The starting design is a nanobody that rests its CDR2 loop against helices of its target, the broad specificity phosphatase PhoE from Flavobacterium, and runs CDR3 alongside a target strand.

Target sequence: MMKKFCLIAILTIMQQLSAQNKETTVFLIRHAEKADNSSNPELSQAGIERALNWAKYFEKTPIDVFYTTMYRRTQQTCSAIATTKQKDIIFYKPEAMDLKKIISENEGKTIVIVGHSNTIPNYINKLLGEQKYSDIPESDFENLYVIKANNTKITSELIFPLN

Starting nanobody: QVQLVESGGGLVQAGGSLRLSCAASGATVDGYTITWFRQAPGKEREFVAAVSGFIGRTTYLPSVKGRFTISRDNAKNTVYLQMSSLKPEDTAVYYCGGKGLFREPGGEILRYWGQGTQVTVSS

A model of the two together, with the target as the first chain:
Amino acid sequence: MMKKFCLIAILTIMQQLSAQNKETTVFLIRHAEKADNSSNPELSQAGIERALNWAKYFEKTPIDVFYTTMYRRTQQTCSAIATTKQKDIIFYKPEAMDLKKIISENEGKTIVIVGHSNTIPNYINKLLGEQKYSDIPESDFENLYVIKANNTKITSELIFPLN
Amino acid sequence: QVQLVESGGGLVQAGGSLRLSCAASGATVDGYTITWFRQAPGKEREFVAAVSGFIGRTTYLPSVKGRFTISRDNAKNTVYLQMSSLKPEDTAVYYCGGKGLFREPGGEILRYWGQGTQVTVSS
């Protein structure tokens, strides 16, 4: 009786510790190329090709949840990736976005966030508590920001996997 | 608010063809997975074909692949099911369903159904 009780208590503690220490991964990208400079443009032909290349890049990566703004260009970029994953896409408002909260609500999961050239770097800088990244130049659509976070550590990396 | 209306069903002889239409209003079809299902009397509803998302990726029930083609016309906000080489076993009511790709935080994915259109294949 005493051995079984101690084993149950140990397994319970280990399960709680494992859940608290799980790593959350966040991939952040800007929407692909837009067709024009109107207020809510769709993707251009080049943007469609880039969105398909993002979908190919993520093809073998398990992704648990997607976030996008309500603009056509961000929705189209995000849905190109998400459709093959059969996962929901959650809207967020750029002005109310809280990356720390998104991470805390998705502990141990892999997240993709699609946003804008002047917001994605700022969300990451706020999370890190430092000015690591400047705004994405308007001609750049290739940046992939990778955040890895657990209870004790947050790291950030910028890569260019479609090149 | 979002409505799906099927049309194009009817009576056709085996080996014949029909094109079903699923006209959407209240939302654009490229923000949805649009699915054709069918249900014969006394049988479970069966998946037939789907077209999904902005890119328009398609999937098919194996038994209809090569005979049925799902397509989408975004300008008309309509999804089609072209049925060819029809067999008596294709006799069913065909339904168009929609599943949204996007949701609000804390919300649920919205789902919609049409009323159905009868397809009868005589031998």
């Amino acid at each position: 009786m005493m051995k079984k009780f101690c084993l149950i208590a140990i397994l319970t503690i280990m399960q709680q510790l494992s859940a608290q220490n799980k790593e959350t991964t966040v991939f952040l990208i800007r929407h692909a190329e837009k067709a024009d400079n109107s207020s809510n443009p769709e993707l251009s032909q080049a943007g469609i090709e880039r969105a398909l290349n993002w979908a190919k890049y993520f093809e073998k990566t398990p992704i648990d949840v997607f976030y996008t703004t309500m603009y056509r260009r961000t929705q189209q970029t995000c849905s190109a990736i998400a459709t093959t994953k059969q996962k929901d896409i959650i809207f967020y408002k750029p002005e109310a976005m809280d990356l720390k909260k998104i991470i805390s609500e998705n502990e141990g999961k892999t997240i993709v966030i699609v946003g804008h050239s002047n917001t994605i770097p700022n969300y990451i800088n706020k999370l890190l508590g430092e000015q690591k990244y400047s705004d994405i130049p308007e001609s750049d659509f290739e940046n992939l920001y990778v955040i890895k976070a657990n209870n004790t550590k947050i790291t950030s990396e910028l890569i260019f996997p479609l090149n | 608010q979002v409505q799906l209306v099927e049309s194009g069903g009817g009576l056709v002889q085996a080996g014949g063809s029909l094109r079903l239409s699923c006209a959407a209003s209240g939302a654009t079809v490229d923000g949805y997975t649009i699915t054709w299902f069918r249900q014969a009397p006394g049988k479970e509803r069966e998946f037939v074909a789907a077209v999904s998302g902005f890119i328009g990726r398609t999937t098919y029930l194996p038994s209809v692949k090569g005979r049925f083609t799902i397509s989408r016309d975004n300008a008309k906000n309509t999804v089609y099911l072209q049925m060819s080489s029809l067999k008596p076993e294709d006799t069913a009511v065909y339904y168009c369903g929609g599943k949204g790709l996007f949701r609000e935080p804390g919300g649920e994915i919205l789902r919609y159904w049409g009323q159905g259109t009868q397809v009868t294949v005589s031998s």

In CDR2, Phe54 lies against target Ile48 and Gln76, Ile55 against target Leu52 and Ala80, and Arg57 against target Thr84. In CDR3, Phe102 nestles among target Thr68, Gln75, Ile89 and Phe91, while Leu101 and Arg103 make backbone hydrogen bonds to the strand. Salt bridges join binder Arg103 to target Asp88 and binder Asp30, in CDR1, to target Arg72. All structures and binding effects here are modeled estimates, untested by experiment.

Q: Is a nanobody carrying D30E, F54D, I55V and R103K predicted to bind more strongly or more weakly?

A: Far more weakly, by prediction, so the start remains the running best. The variant cannot be placed reliably on PhoE. It trades a ring for a charge near target Ile48 and alters both salt-bridging residues, but no single mutation can be blamed.

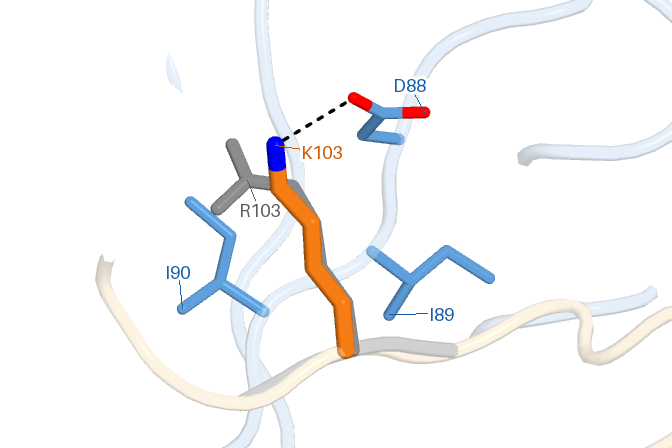
R103K beside target Asp88, Ile89 and Ile90, with the old side chain gray, the new one orange and target residues blue. Dashes in these pictures mark polar contacts in a single prediction; only those that persist from model to model count as bonds in the text.

Q: Do D30E, S52D, F54I and E104Y improve the modeled fit?

A: No, predicted binding worsens greatly. Binder Asp52 gains a hydrogen bond to target Thr83, and Tyr104 meets target Met70 and Phe91. However, binder Glu30 loses the salt bridge, Ile54 no longer reaches target Ile48, and binder Arg57 and Ile109 lose their packing. These losses seem to outweigh the gains.

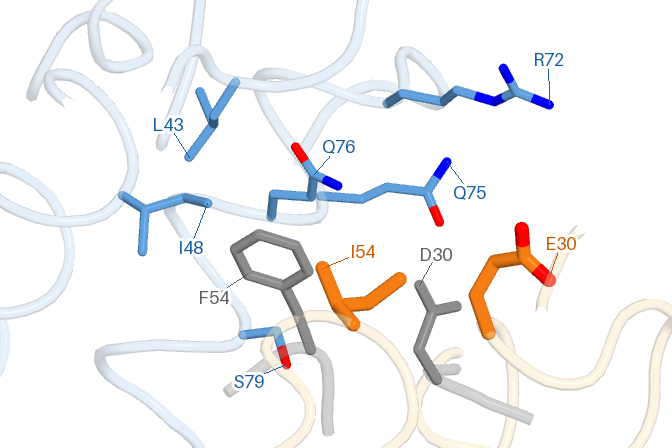
F54I and D30E with target Ile48, Arg72, Gln76 and Ser79.

Q: Could F54M, G100Q, E104N and I109R give the binder a tighter hold?

A: Yes, a tighter hold is predicted, and this becomes the running best. Binder Met54 lies along target Gln75 and Gln76, with a backbone hydrogen bond to target Ser79. Binder Arg109 forms a salt bridge with target Asp88, whose charge isoleucine could not balance. Binder Gln100 and Asn104 make little or no contact, so the other two mutations are likelier contributors, though neither is isolated. Meanwhile, binder Leu101 loses its backbone bond and Asp30 comes near the like-charged target Glu42.

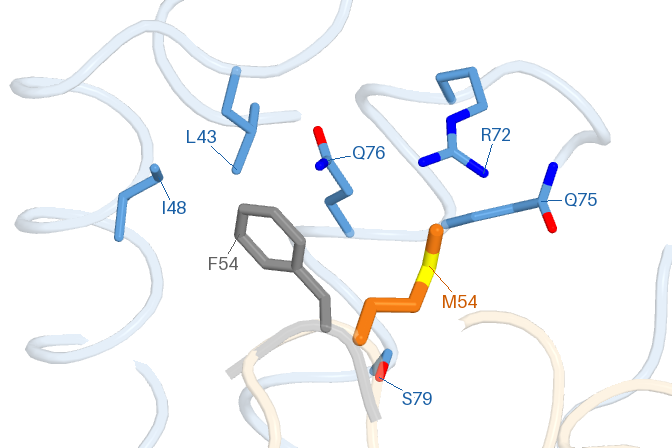
F54M with target Ile48, Gln75, Gln76 and Ser79.

Q: The variant with S52T, M54H, F102Y and R103E is predicted to bind about as well as the running best. True or false?

A: False; predicted binding is much worse. No dependable arrangement emerges. R103E puts a negative charge where arginine paired with target Asp88, a plausible source of repulsion, although the other mutations may contribute.

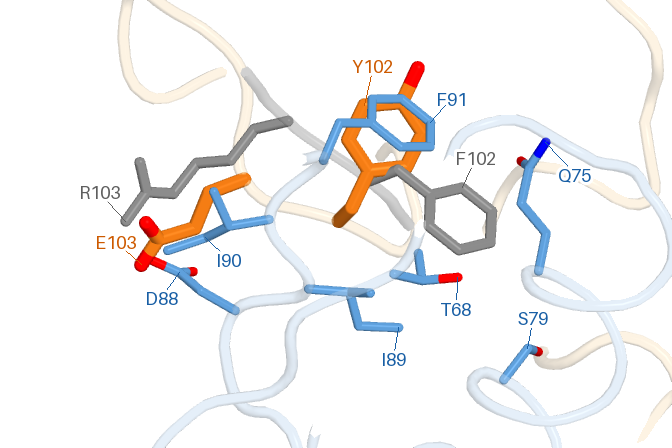
F102Y and R103E laid onto the earlier design's pose, with target Gln75, Asp88 and Phe91.

Q: Is M54L alone expected to strengthen or weaken binding?

A: It is expected to weaken it sharply. Binder Leu54 keeps contact with target Gln76 but loses target Gln75 and the hydrogen bond to target Ser79. Both side chains are hydrophobic, so shape probably matters: branched leucine may not settle where flexible methionine does.

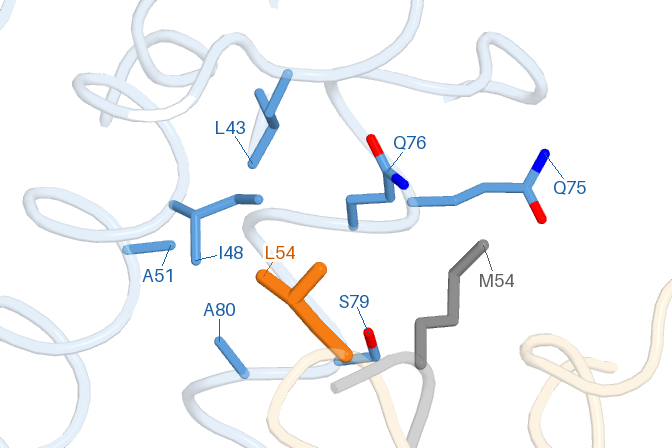
M54L with target Gln75, Gln76 and Ser79.

Q: Do R57M, P105I and R109K improve complementarity at the interface?

A: No, computed binding worsens. Binder Met57 reaches target Leu52, Ala80 and Thr83, Ile105 keeps proline's contact with target Ile90, and Lys109 retains the salt bridge while adding a hydrogen bond to the backbone of target Lys87. These contacts look reasonable and do not explain the decline.

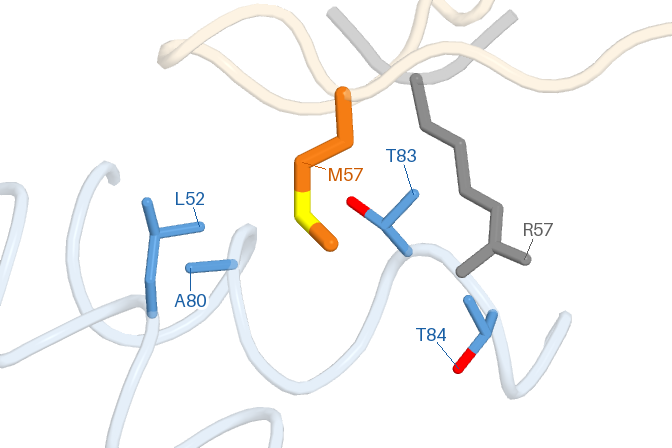
R57M with target Leu52, Ala80, Thr83 and Thr84.

Q: Could D30Q, S52Q and F102T tighten the binder's grip?

A: No, the predicted grip is far looser, and the binder's placement becomes uncertain. Binder Gln30 lacks the charge that paired with target Arg72, and threonine is probably too small to fill the space that binder Phe102 occupied. Their separate effects are unknown.

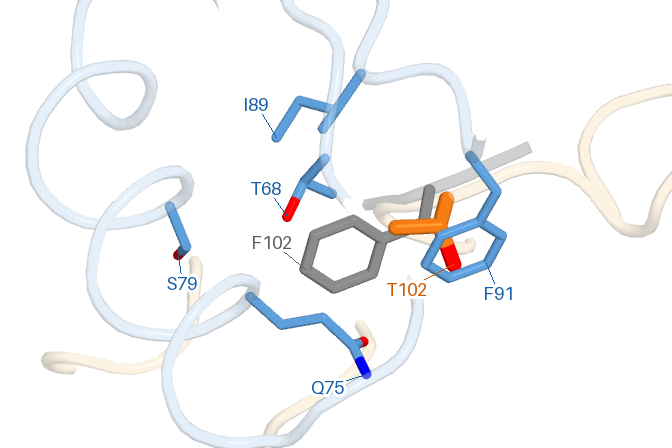
F102T laid onto the earlier design's pose, with target Thr68, Gln75, Ile89 and Phe91.

Q: The R57I variant and the running best are predicted to bind about equally. True or false?

A: False; the variant is predicted to bind better and becomes the running best. Binder Arg57 lay against target Thr83 and Thr84, whereas Ile57 meets target Leu52, Ala80 and Thr83, a largely nonpolar patch that plausibly suits it. Binder Ile55 also gains contact with target Gln76, and binder Phe102 with target Ser79. Methionine reached the same patch, so that earlier decline may reflect its shape or its companion mutations.

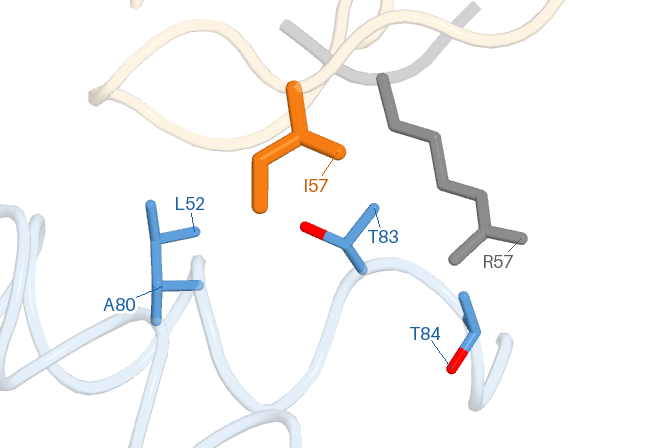
R57I with target Leu52, Ala80, Thr83 and Thr84.

Q: Are I57R, N104E and R109T predicted to strengthen or weaken binding?

A: They are predicted to weaken it. The restored binder Arg57 only grazes the nonpolar patch, and binder Ile55 loses target Leu52 and Gln76. Binder Thr109 offers target Asp88 a hydrogen bond in place of a salt bridge. Both poorer packing and the lost charge pair could matter.

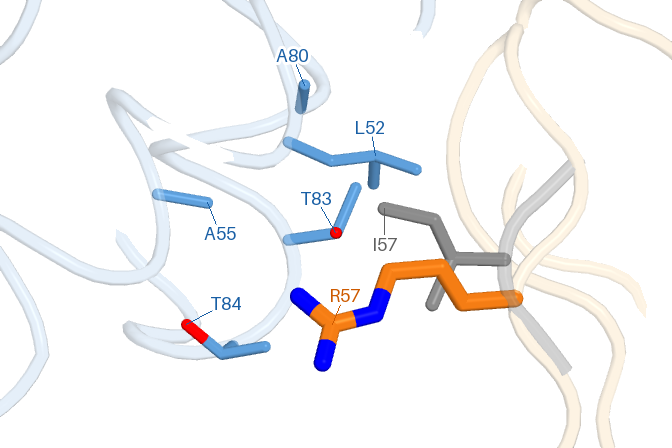
I57R with target Leu52, Ala55, Ala80, Thr83 and Thr84.

Q: Does F102L make for a better fit against the target?

A: No, predicted binding falls steeply, leaving no trustworthy model of the complex. The ring of binder Phe102 touched target Thr68, Gln75, Ser79, Ile89 and Phe91, spanning helix and strand. Leucine is also nonpolar, which suggests that the ring's size and flatness are needed.

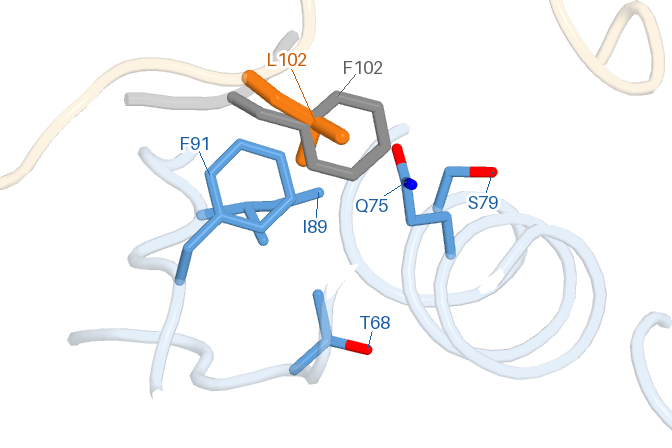
F102L with target Thr68, Gln75, Ser79, Ile89 and Phe91.

Q: Could G53H give the nanobody a firmer hold?

A: No, the computed hold is much looser, with no clear docking position. Binder Gly53 only brushed target Ser79 and Thr83. Histidine may be too bulky so near the helix, or CDR2 may need a backbone shape that glycine allows.

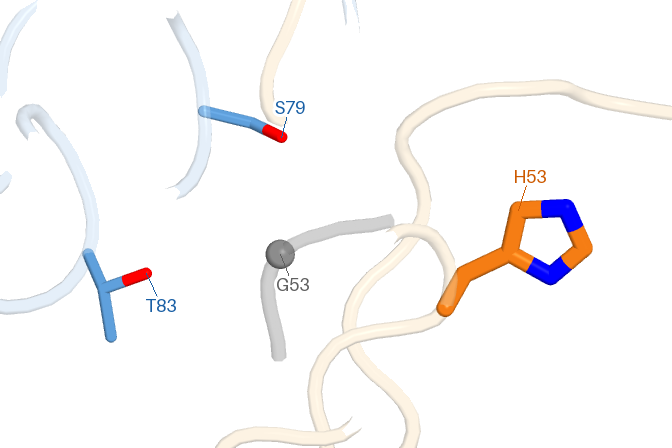
G53H laid onto the earlier design's pose, with target Ser79 and Thr83.

Q: V29I leaves predicted binding about level with the running best. True or false?

A: True, the predictions are about equal, and the mutation is not kept. Neither valine nor isoleucine at this CDR1 position makes lasting contact with PhoE, so the extra carbon apparently adds little.

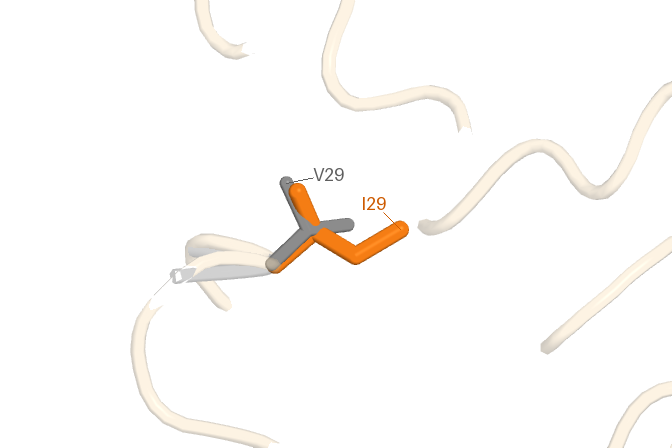
V29I in the binder, with no target residue close enough to draw.

Q: Is the combination D30G, G53H, F102Y and R109S expected to bind more strongly or more weakly?

A: Much more weakly, by prediction, and its contacts cannot be read with confidence. G53H was already damaging alone. Removing the charges that paired with target Arg72 and Asp88 may add to that, while the effect of tyrosine's hydroxyl cannot be separated out.

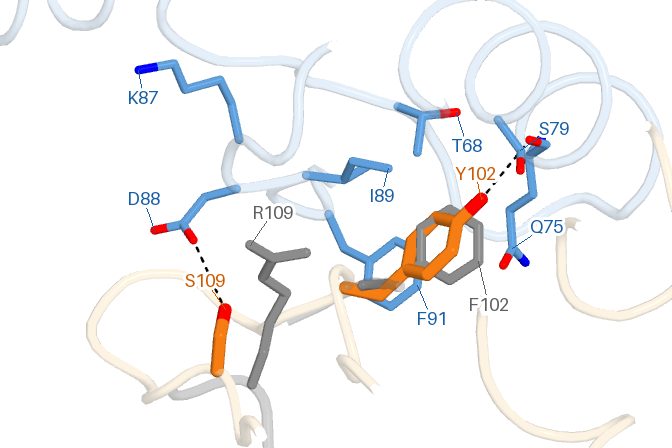
F102Y and R109S with target Gln75, Lys87, Asp88 and Phe91.

Q: Do D30Y, I57K, F102T and P105Y improve the match between the surfaces?

A: No, modeled binding is far worse, and the variant finds no reliable seat. Losing the ring of binder Phe102 is a likely cause, given F102L. The trial also removes the partner of target Arg72 and puts a charge at the position facing target Leu52 and Ala80.

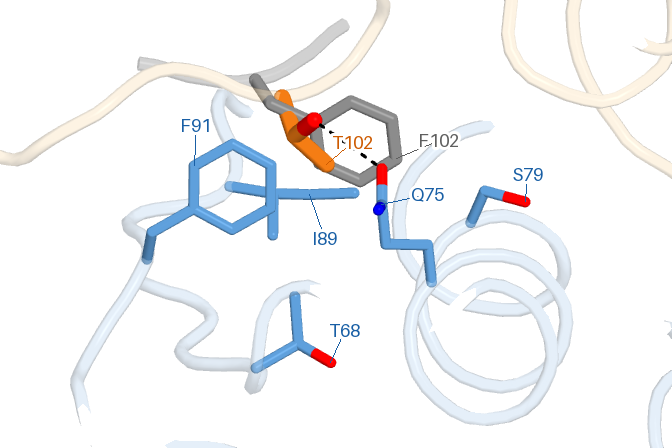
F102T with target Thr68, Gln75, Ser79, Ile89 and Phe91.

Q: Could G56N tighten the hold on PhoE?

A: No, a looser hold is predicted. Neither residue at this CDR2 position steadily touches the target. Yet binder Ser52 gains contact with target Thr83 while binder Phe102 loses target Ser79, suggesting that replacing glycine shifts how the loops sit.

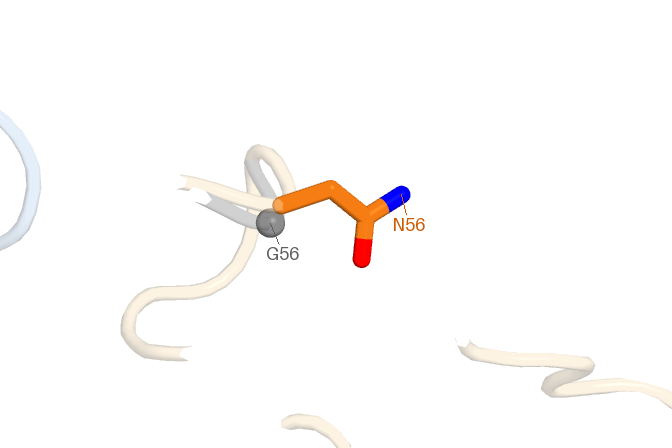
G56N in the binder, with no target residue near enough to show.

Q: The variant with T28S, Y32F and S52G is predicted to bind about like the running best. True or false?

A: False; predicted binding is better, and all three mutations are kept. Binder positions 28 and 32 make no steady target contact before or after, and Gly52 only skims target Thr83, as serine did. The contacts leave the gain unexplained.

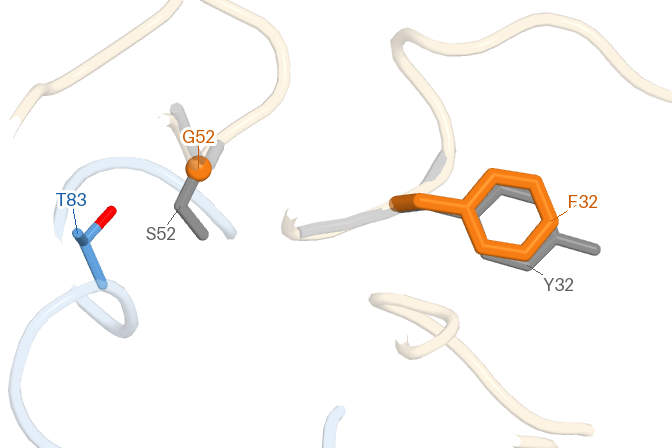
S52G and Y32F with target Thr83.

That variant is the best overall and is predicted to bind far better than the start. It carries T28S, Y32F, S52G, F54M, R57I, G100Q, E104N and I109R.

Final nanobody: QVQLVESGGGLVQAGGSLRLSCAASGASVDGFTITWFRQAPGKEREFVAAVGGMIGITTYLPSVKGRFTISRDNAKNTVYLQMSSLKPEDTAVYYCGGKQLFRNPGGERLRYWGQGTQVTVSS

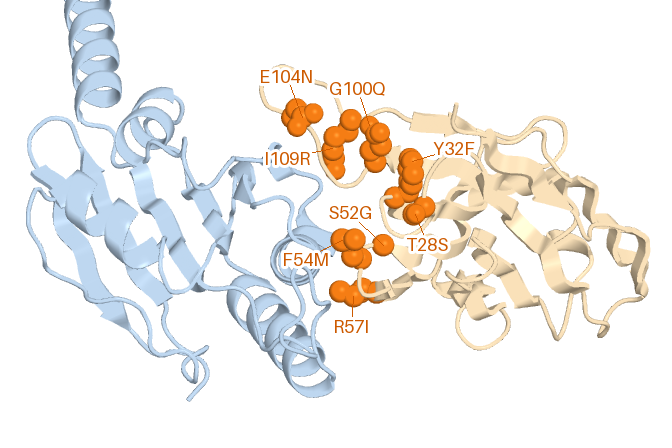
The whole final complex, with the target pale blue, the binder pale orange and side chains that differ from the start as orange spheres.

The predictions favor a CDR3 with phenylalanine at binder position 102, lodged between helix and strand, and Arg103 pairing its backbone with target Ile89 and Phe91. Positive charges at binder positions 103 and 109 meet target Asp88, binder Pro105 covers target Ile90, and an aspartate at binder position 30 pairs with target Arg72. Against the helices, they favor nonpolar CDR2 side chains: flexible methionine at 54 and isoleucines at 55 and 57.

Single mutations in the binder argue against leucine at 54 or 102, arginine at 57, histidine in place of Gly53 and asparagine in place of Gly56. Removing or reversing the salt-bridging charges also looks unfavorable, though that evidence comes only from combined mutations.